Side-chain swaps in a minibinder against a dinitrogenase iron-molybdenum cofactor biosynthesis protein

The starting design is a 69-residue, three-helix minibinder set against a dinitrogenase iron-molybdenum cofactor biosynthesis protein from Bacillota, possibly a single domain of it. All structures and outcomes here are computed, with no binding measurements behind them.

Target sequence: MLIAVSAFGKNQDSEVNPRLGRCEYFVLYDTDTDKYSSIDNTGRFSQGAAGIATASLLSNQKVQVVITGNIGPNAYTALEAAGIEVFTGAKGTAQDVIKDYQKDLLSKANAPNVGPHGR

Starting binder sequence: DEEEESEEERERRRANAFRTARELYAELLEKNKDEGALRRIERAYLKLLRNILENVDDDDAYEEEEEEQ

Predicted starting complex, target first:
Amino acid sequence: MLIAVSAFGKNQDSEVNPRLGRCEYFVLYDTDTDKYSSIDNTGRFSQGAAGIATASLLSNQKVQVVITGNIGPNAYTALEAAGIEVFTGAKGTAQDVIKDYQKDLLSKANAPNVGPHGR
Amino acid sequence: DEEEESEEERERRRANAFRTARELYAELLEKNKDEGALRRIERAYLKLLRNILENVDDDDAYEEEEEEQ
């Protein structure tokens, strides 16, 4: 299972970036191989579609779980469509929040936790 | 300088959002044939289209515009 954490850096001890669509990197953890890796979030450059582009990026990487601080309505909707579970309110390093996830200590998102702009 | 969003820039962002949503939708339809998944994907696509028509931006930093911080 591949888990992604929105992060400021590429390493497992990088801080969680609370912004899913605009984060610089995703730190990836493969529970089957117990290995960390990273990808650059090219979706952050998408004008008007950062959340959607980020969801597409994670789907193409076959990510099954994403851990972040906040999520907007379009990103949430896109990730839901892709069948990717979202956990919000994460703080600390990527490896810390992955451990928290595995211990069932994180809150699963069932709705966006920041409001839509358009109503 | 000033933060000016021209009509051309807004149209470009909307066009990009439509294209991005359509590409995701097509990809997910190709990967998922289960009826439950198809229903989920269709609902999500319609929500995305509505948001784009209403000029809803999906920028997490943008969510703070209503806050007085």

Binder helix 1 runs from R13 and N16, which meet the target's S46–G48 loop, through T20, L24 and L28, which rest on a helical surface rich in alanine. Helix 2 lays A44, K47 and L48 against target T77, while its R40 hydrogen-bonds to the backbone of target E80 and A81. Binder N51 and D58 both hydrogen-bond to target N74. Each step alters the template, meaning the best design so far, and is compared with it. Swaps always refer to binder residues.

Step 1. V56P+D60E+E65L alters a loop valine lying against target P116, an aspartate grazing target R19, and a glutamate with no lasting contact. The design ranks about level, and the template stays. In a shifted pose, E60 forms salt bridges with target R19 and R22, and binder K31 hydrogen-bonds to target N60. P56 only brushes target G48, and L65 finds no partner. The new charge pairs may be offset by the lost valine packing.

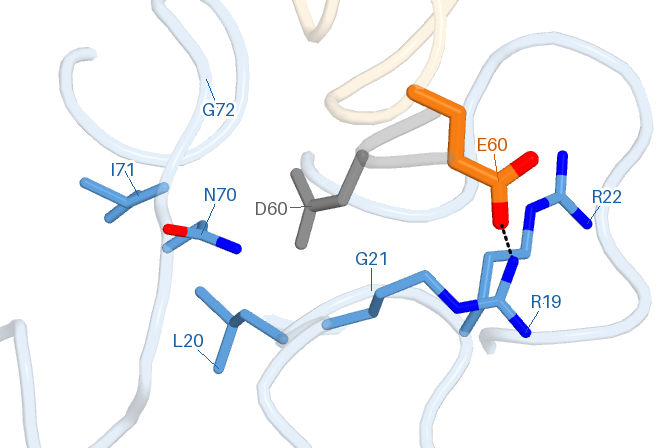
D60E near target R19 and R22, with the old side chain gray, the new one orange and target residues blue. These views use one predicted model apiece and draw its polar contacts as dashes; the text follows the consensus of the predictions, so the two can differ.

Step 2. In K47Y+V56Y+D59E, the outgoing residues lie on target T77, on P116 and at the edge of R22, respectively. Predicted affinity is essentially unchanged, and nothing is kept. The binder shifts, both tyrosines reach target P73, and E59 pairs with target R19 and R22. These contacts seem to replace the earlier ones without improving on them.

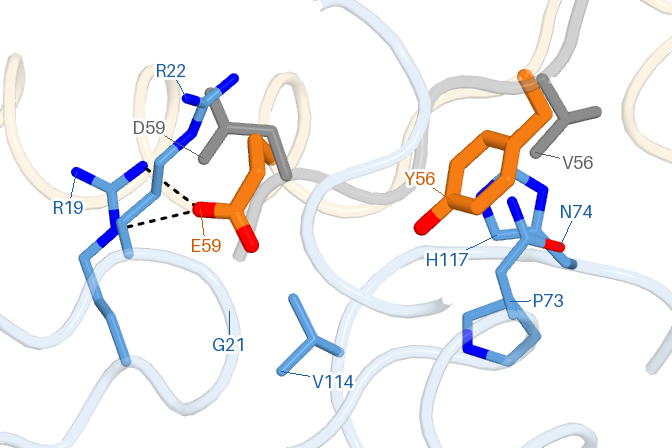
D59E and V56Y among target R19, R22, P73 and N74.

Step 3. I41L+L48F changes two helix 2 residues: I41 just reaches target A81, while L48 sits against target I52, N74 and T77. The calculation strongly disfavors the pair, and it is dropped. No reliable binding pose emerges. A rigid aromatic ring may be too large for the space leucine fills, although I41L could also disturb the binder's own packing.

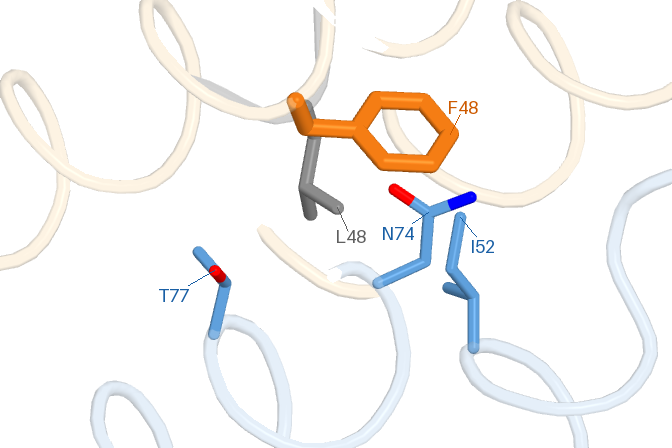
L48F beside target I52, N74 and T77.

Step 4. A44G+E63L replaces an alanine resting on target T77 and A81, and a glutamate that makes no steady contact. The swaps are predicted to be harmless, but bring no gain and are not retained. G44 keeps only a faint touch on those two residues, and L63 stays clear of the target. The alanine's methyl group apparently contributes little.

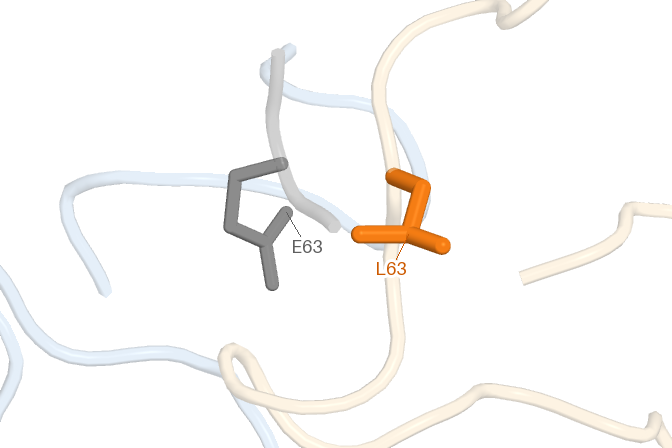
E63L with the old binder laid onto the new pose, and no target residue near enough to draw.

Step 5. D60L removes the helix 3 aspartate that grazes target R19. The design is superior by the score and becomes the template. L60 has no steady target contact, but the pose moves: binder D59 gains a salt bridge to target R19, and binder K31 a hydrogen bond to target N60. The benefit is probably indirect. Leucine favors helices more than aspartate does and thins a crowded run of negative charges, which the glutamate of step 1 preserves.

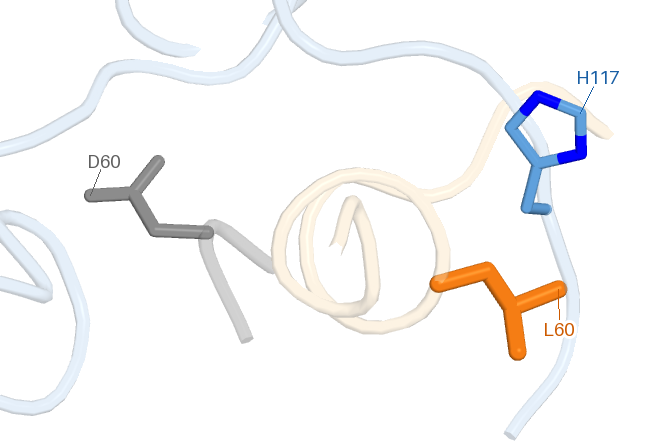
D60L near target H117, with the old binder laid onto the new pose.

Step 6. D1S+E27L+A44L covers the free N-terminal residue, a glutamate hydrogen-bonded to target S56 and N60, and the alanine now touching only target A81. Predicted affinity rises, and all three swaps are carried forward. L27 lies against target S56 and N60, and L44 spans target T77, E80 and A81. Binder L24 adds contact with target A55, K31 loses its bond to target N60, and S1 remains free. Broader nonpolar coverage is a plausible cause, though no one swap can be credited.

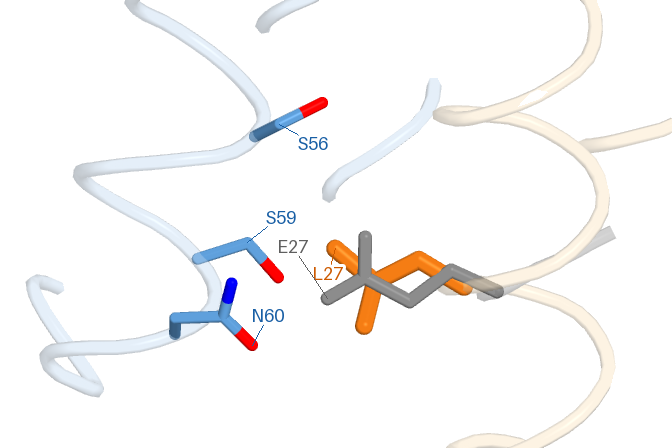
E27L beside target S56, S59 and N60.

Step 7. L28D+K47R replaces the leucine covering target A81 and A82 and the lysine lying on target T77. The design ranks far lower and is discarded. R47 makes a salt bridge with target E80, and binder K31 bonds to target S59. However, D28 hardly reaches the two alanines, and binder R40 loses its bond to the backbone of target A81. The likelier culprit is the aspartate, since alanine methyl groups offer a charge no compensation for lost water.

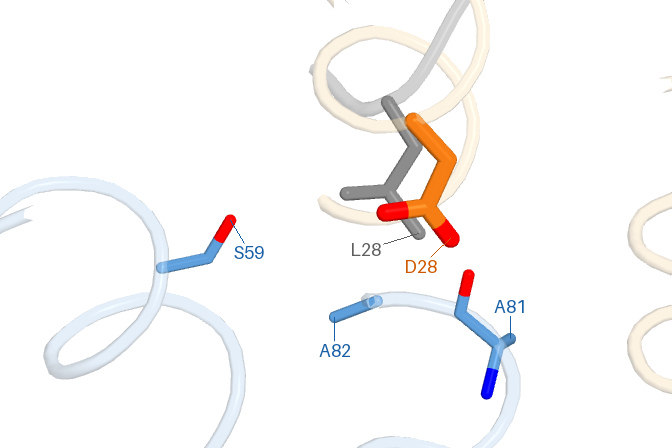
L28D next to target S59, A81 and A82.

Step 8. R40D+L44D+D57Y alters the arginine bonded to the backbone of target E80 and A81, the leucine over target T77, E80 and A81, and a loop aspartate skimming target G48 and N74. The set is predicted to be very harmful and is rejected. The binder has no dependable placement. Two new carboxylates near target E80 may repel it while sacrificing packing, and the tyrosine's share cannot be separated.

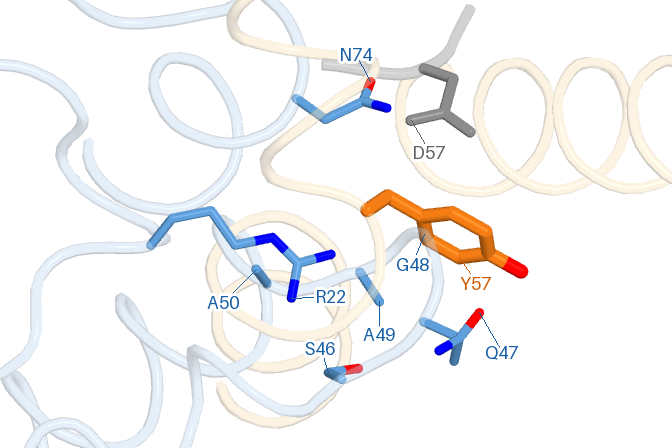
D57Y near target R22, G48 and N74, with the variant laid onto the earlier design's pose.

Step 9. D59E lengthens the aspartate that forms salt bridges with target R19 and R22. The ranking barely moves, so the template keeps D59. E59 lies against target R22 and pairs with that arginine alone. Together with step 2, this suggests that either acidic side chain suits this basic patch.

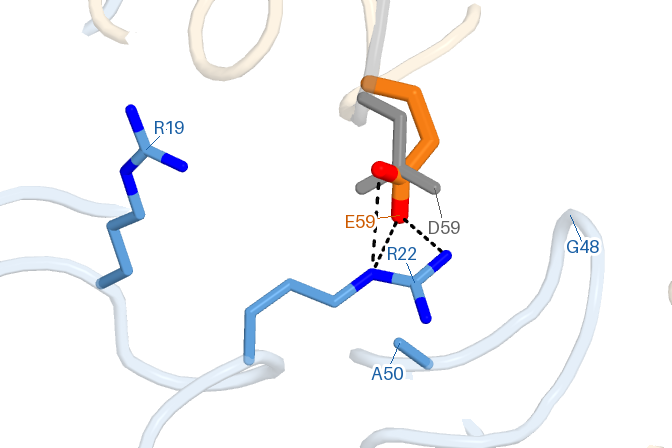
D59E facing target R19 and R22.

Step 10. R13Y replaces the helix 1 arginine resting on target Q47 and G48. The calculation has no real preference, and R13 stays. Y13 still lies against target Q47. Elsewhere, binder K31 gains a bond to target S59, and R40 loses one to the backbone of target E80. Position 13 seems to supply peripheral contact that needs no positive charge.

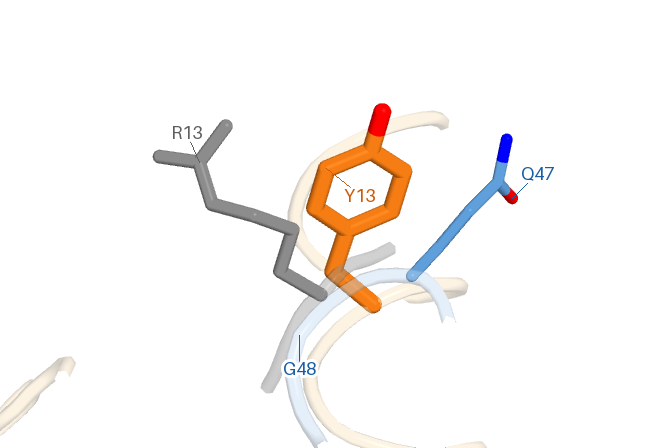
R13Y beside target Q47 and G48.

Step 11. K31D+R40Y+I41T changes a lysine at the fringe of target S59 and N60, the arginine bonded to the backbone of target E80 and A81, and an isoleucine just touching A81. The result is much inferior by the score and is set aside. Its position on the target is uncertain. Tyrosine cannot reproduce arginine's several hydrogen-bond donors, and threonine may weaken the binder's core, but the cause cannot be assigned.

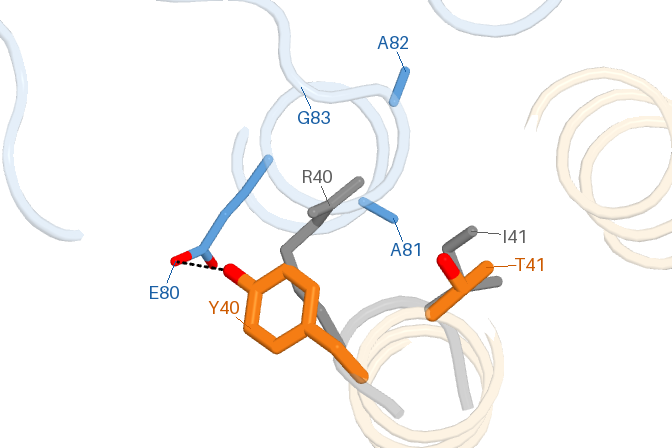
R40Y and I41T near target E80, A81, A82 and G83.

Step 12. I52E+A61L alters binder I52, which only brushes the target's own I52, and A61, which sits against target V114. Predicted affinity falls sharply, and the template stands. No convincing complex forms in the model. Glutamate may put a charge in nonpolar surroundings, or leucine may overfill a space sized for alanine.

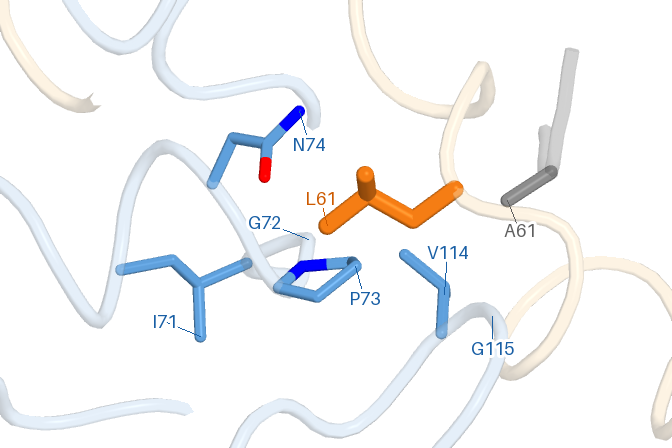
A61L near target P73, N74 and V114, with the variant laid onto the earlier design's pose.

Step 13. T20W+L24V+L28I reshapes the contact face of helix 1. T20 lies on target A49, I52 and A53, L24 on target I52, A55, S56 and A78, and L28 on target A81 and A82. The variant ranks much lower and is not adopted. It yields no trustworthy pose even though all three new residues are hydrophobic, which suggests that shape matters. Tryptophan is far larger than threonine, and valine and isoleucine branch closer to the backbone than leucine.

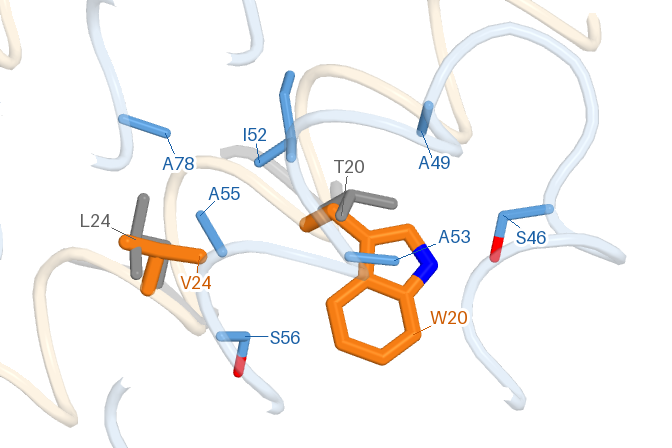
T20W and L24V against target A49, I52, A53, S56 and A78.

Step 14. R40K+E65R swaps the arginine bonded to the backbone of target E80 and A81, and a glutamate skirting target N113, V114 and G115. The pair is predicted to be neutral and is not kept. K40 scarcely reaches target E80, whereas R65 hydrogen-bonds to target N70 and the N113 backbone and leans on V114. Either a gain balances a loss, or the bonds from R40 matter little.

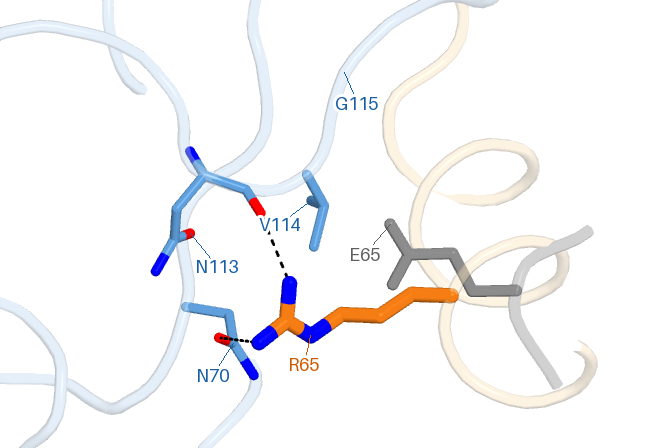
E65R near target N70, N113, V114 and G115.

Step 15. T20V+N51Q replaces the threonine on target A49, I52 and A53 and the asparagine bonded to target N74. The calculation favors the pair, and both swaps enter the template. V20 keeps the same partners, while Q51 hydrogen-bonds to target N74, T77 and the P73 backbone. Valine has nearly threonine's shape without its hydroxyl, which should suit a nonpolar patch, and glutamine reaches farther than asparagine. Either or both may be responsible.

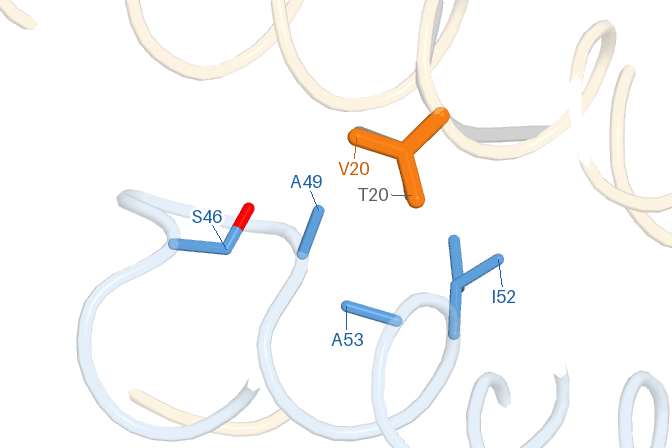
T20V beside target S46, A49, I52 and A53.

Step 16. V56P alters the loop valine, which now rests on target P73 and P116 and makes a backbone hydrogen bond to target N74. The swap is predicted to be harmful, and V56 stays. P56 only skims target G48 and N74. Binder D59 and Y62 lose their contacts with target R19, despite new contacts from binder L48, I52 and N55. Proline restricts the backbone and may reposition helix 3. Its apparent tolerance in step 1 could reflect the accompanying swaps, or the valine's smaller role in that pose.

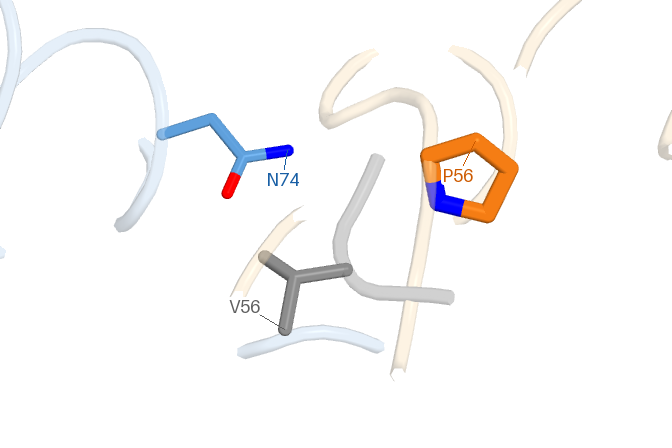
V56P near target N74, with the old binder laid onto the new pose.

Step 17. E68R reverses the charge of a helix 3 glutamate with no lasting target contact. The design ranks about the same, and the swap is left out. R68 comes close to the like-charged target R119, and binder E65 settles against target V114. Any repulsion is probably softened by water at this end of the helix.

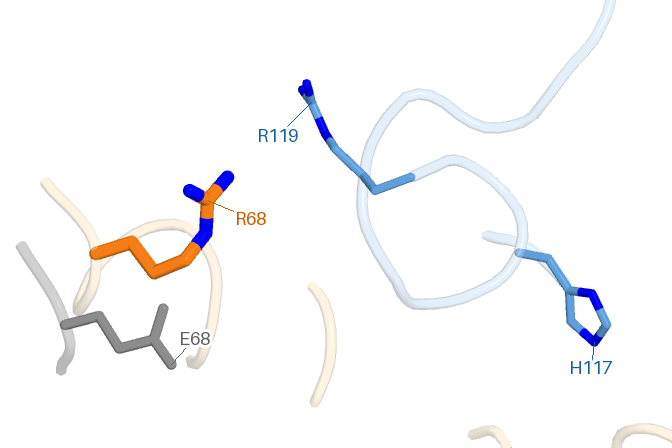
E68R near target H117 and R119.

The best design is the template from step 15, carrying D1S+T20V+E27L+A44L+N51Q+D60L. It ranks far higher than the start, and its interface is predicted with confidence.

Final binder sequence: SEEEESEEERERRRANAFRVARELYALLLEKNKDEGALRRIERLYLKLLRQILENVDDDLAYEEEEEEQ

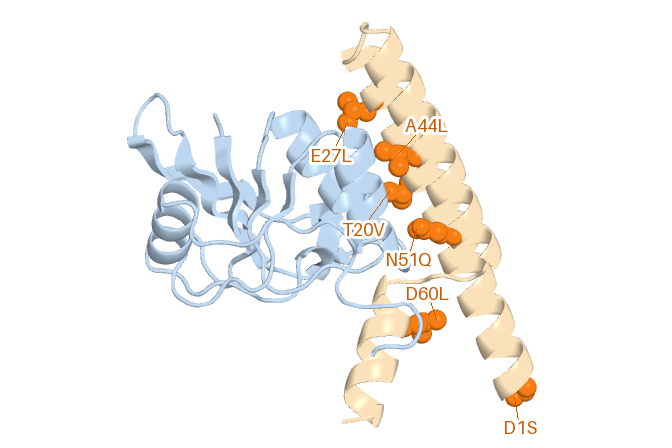
The whole final complex, with the target pale blue, the binder pale orange and side chains that differ from the start as orange spheres.

The predictions favor a closely fitted aliphatic face on this target's helices. Binder V20 and L24 cover the region around target I52, L27 lies over target S56 and N60, and L28, L44 and L48 cover the stretch from target N74 to A82.

Around this face, they favor polar side chains that reach definite partners. Binder N16 bonds to the target's S46–Q47 loop, Q51 and D58 bond around target N74, and an acid at position 59 meets the target's R19/R22 patch. Valine is preferred to proline at position 56, and leucine to aspartate at 60. In the final model, binder A61, Y62 and E64 extend the interface to target V114, N70 and H117.

The calculations argue against acids at binder positions 28, 40, 44 and 52, and against much larger side chains at 20, 48 and 61, although each warning comes from combined swaps. Positions 13, 63 and 68 appear tolerant, and extra salt bridges at the rim do not reliably raise predicted affinity.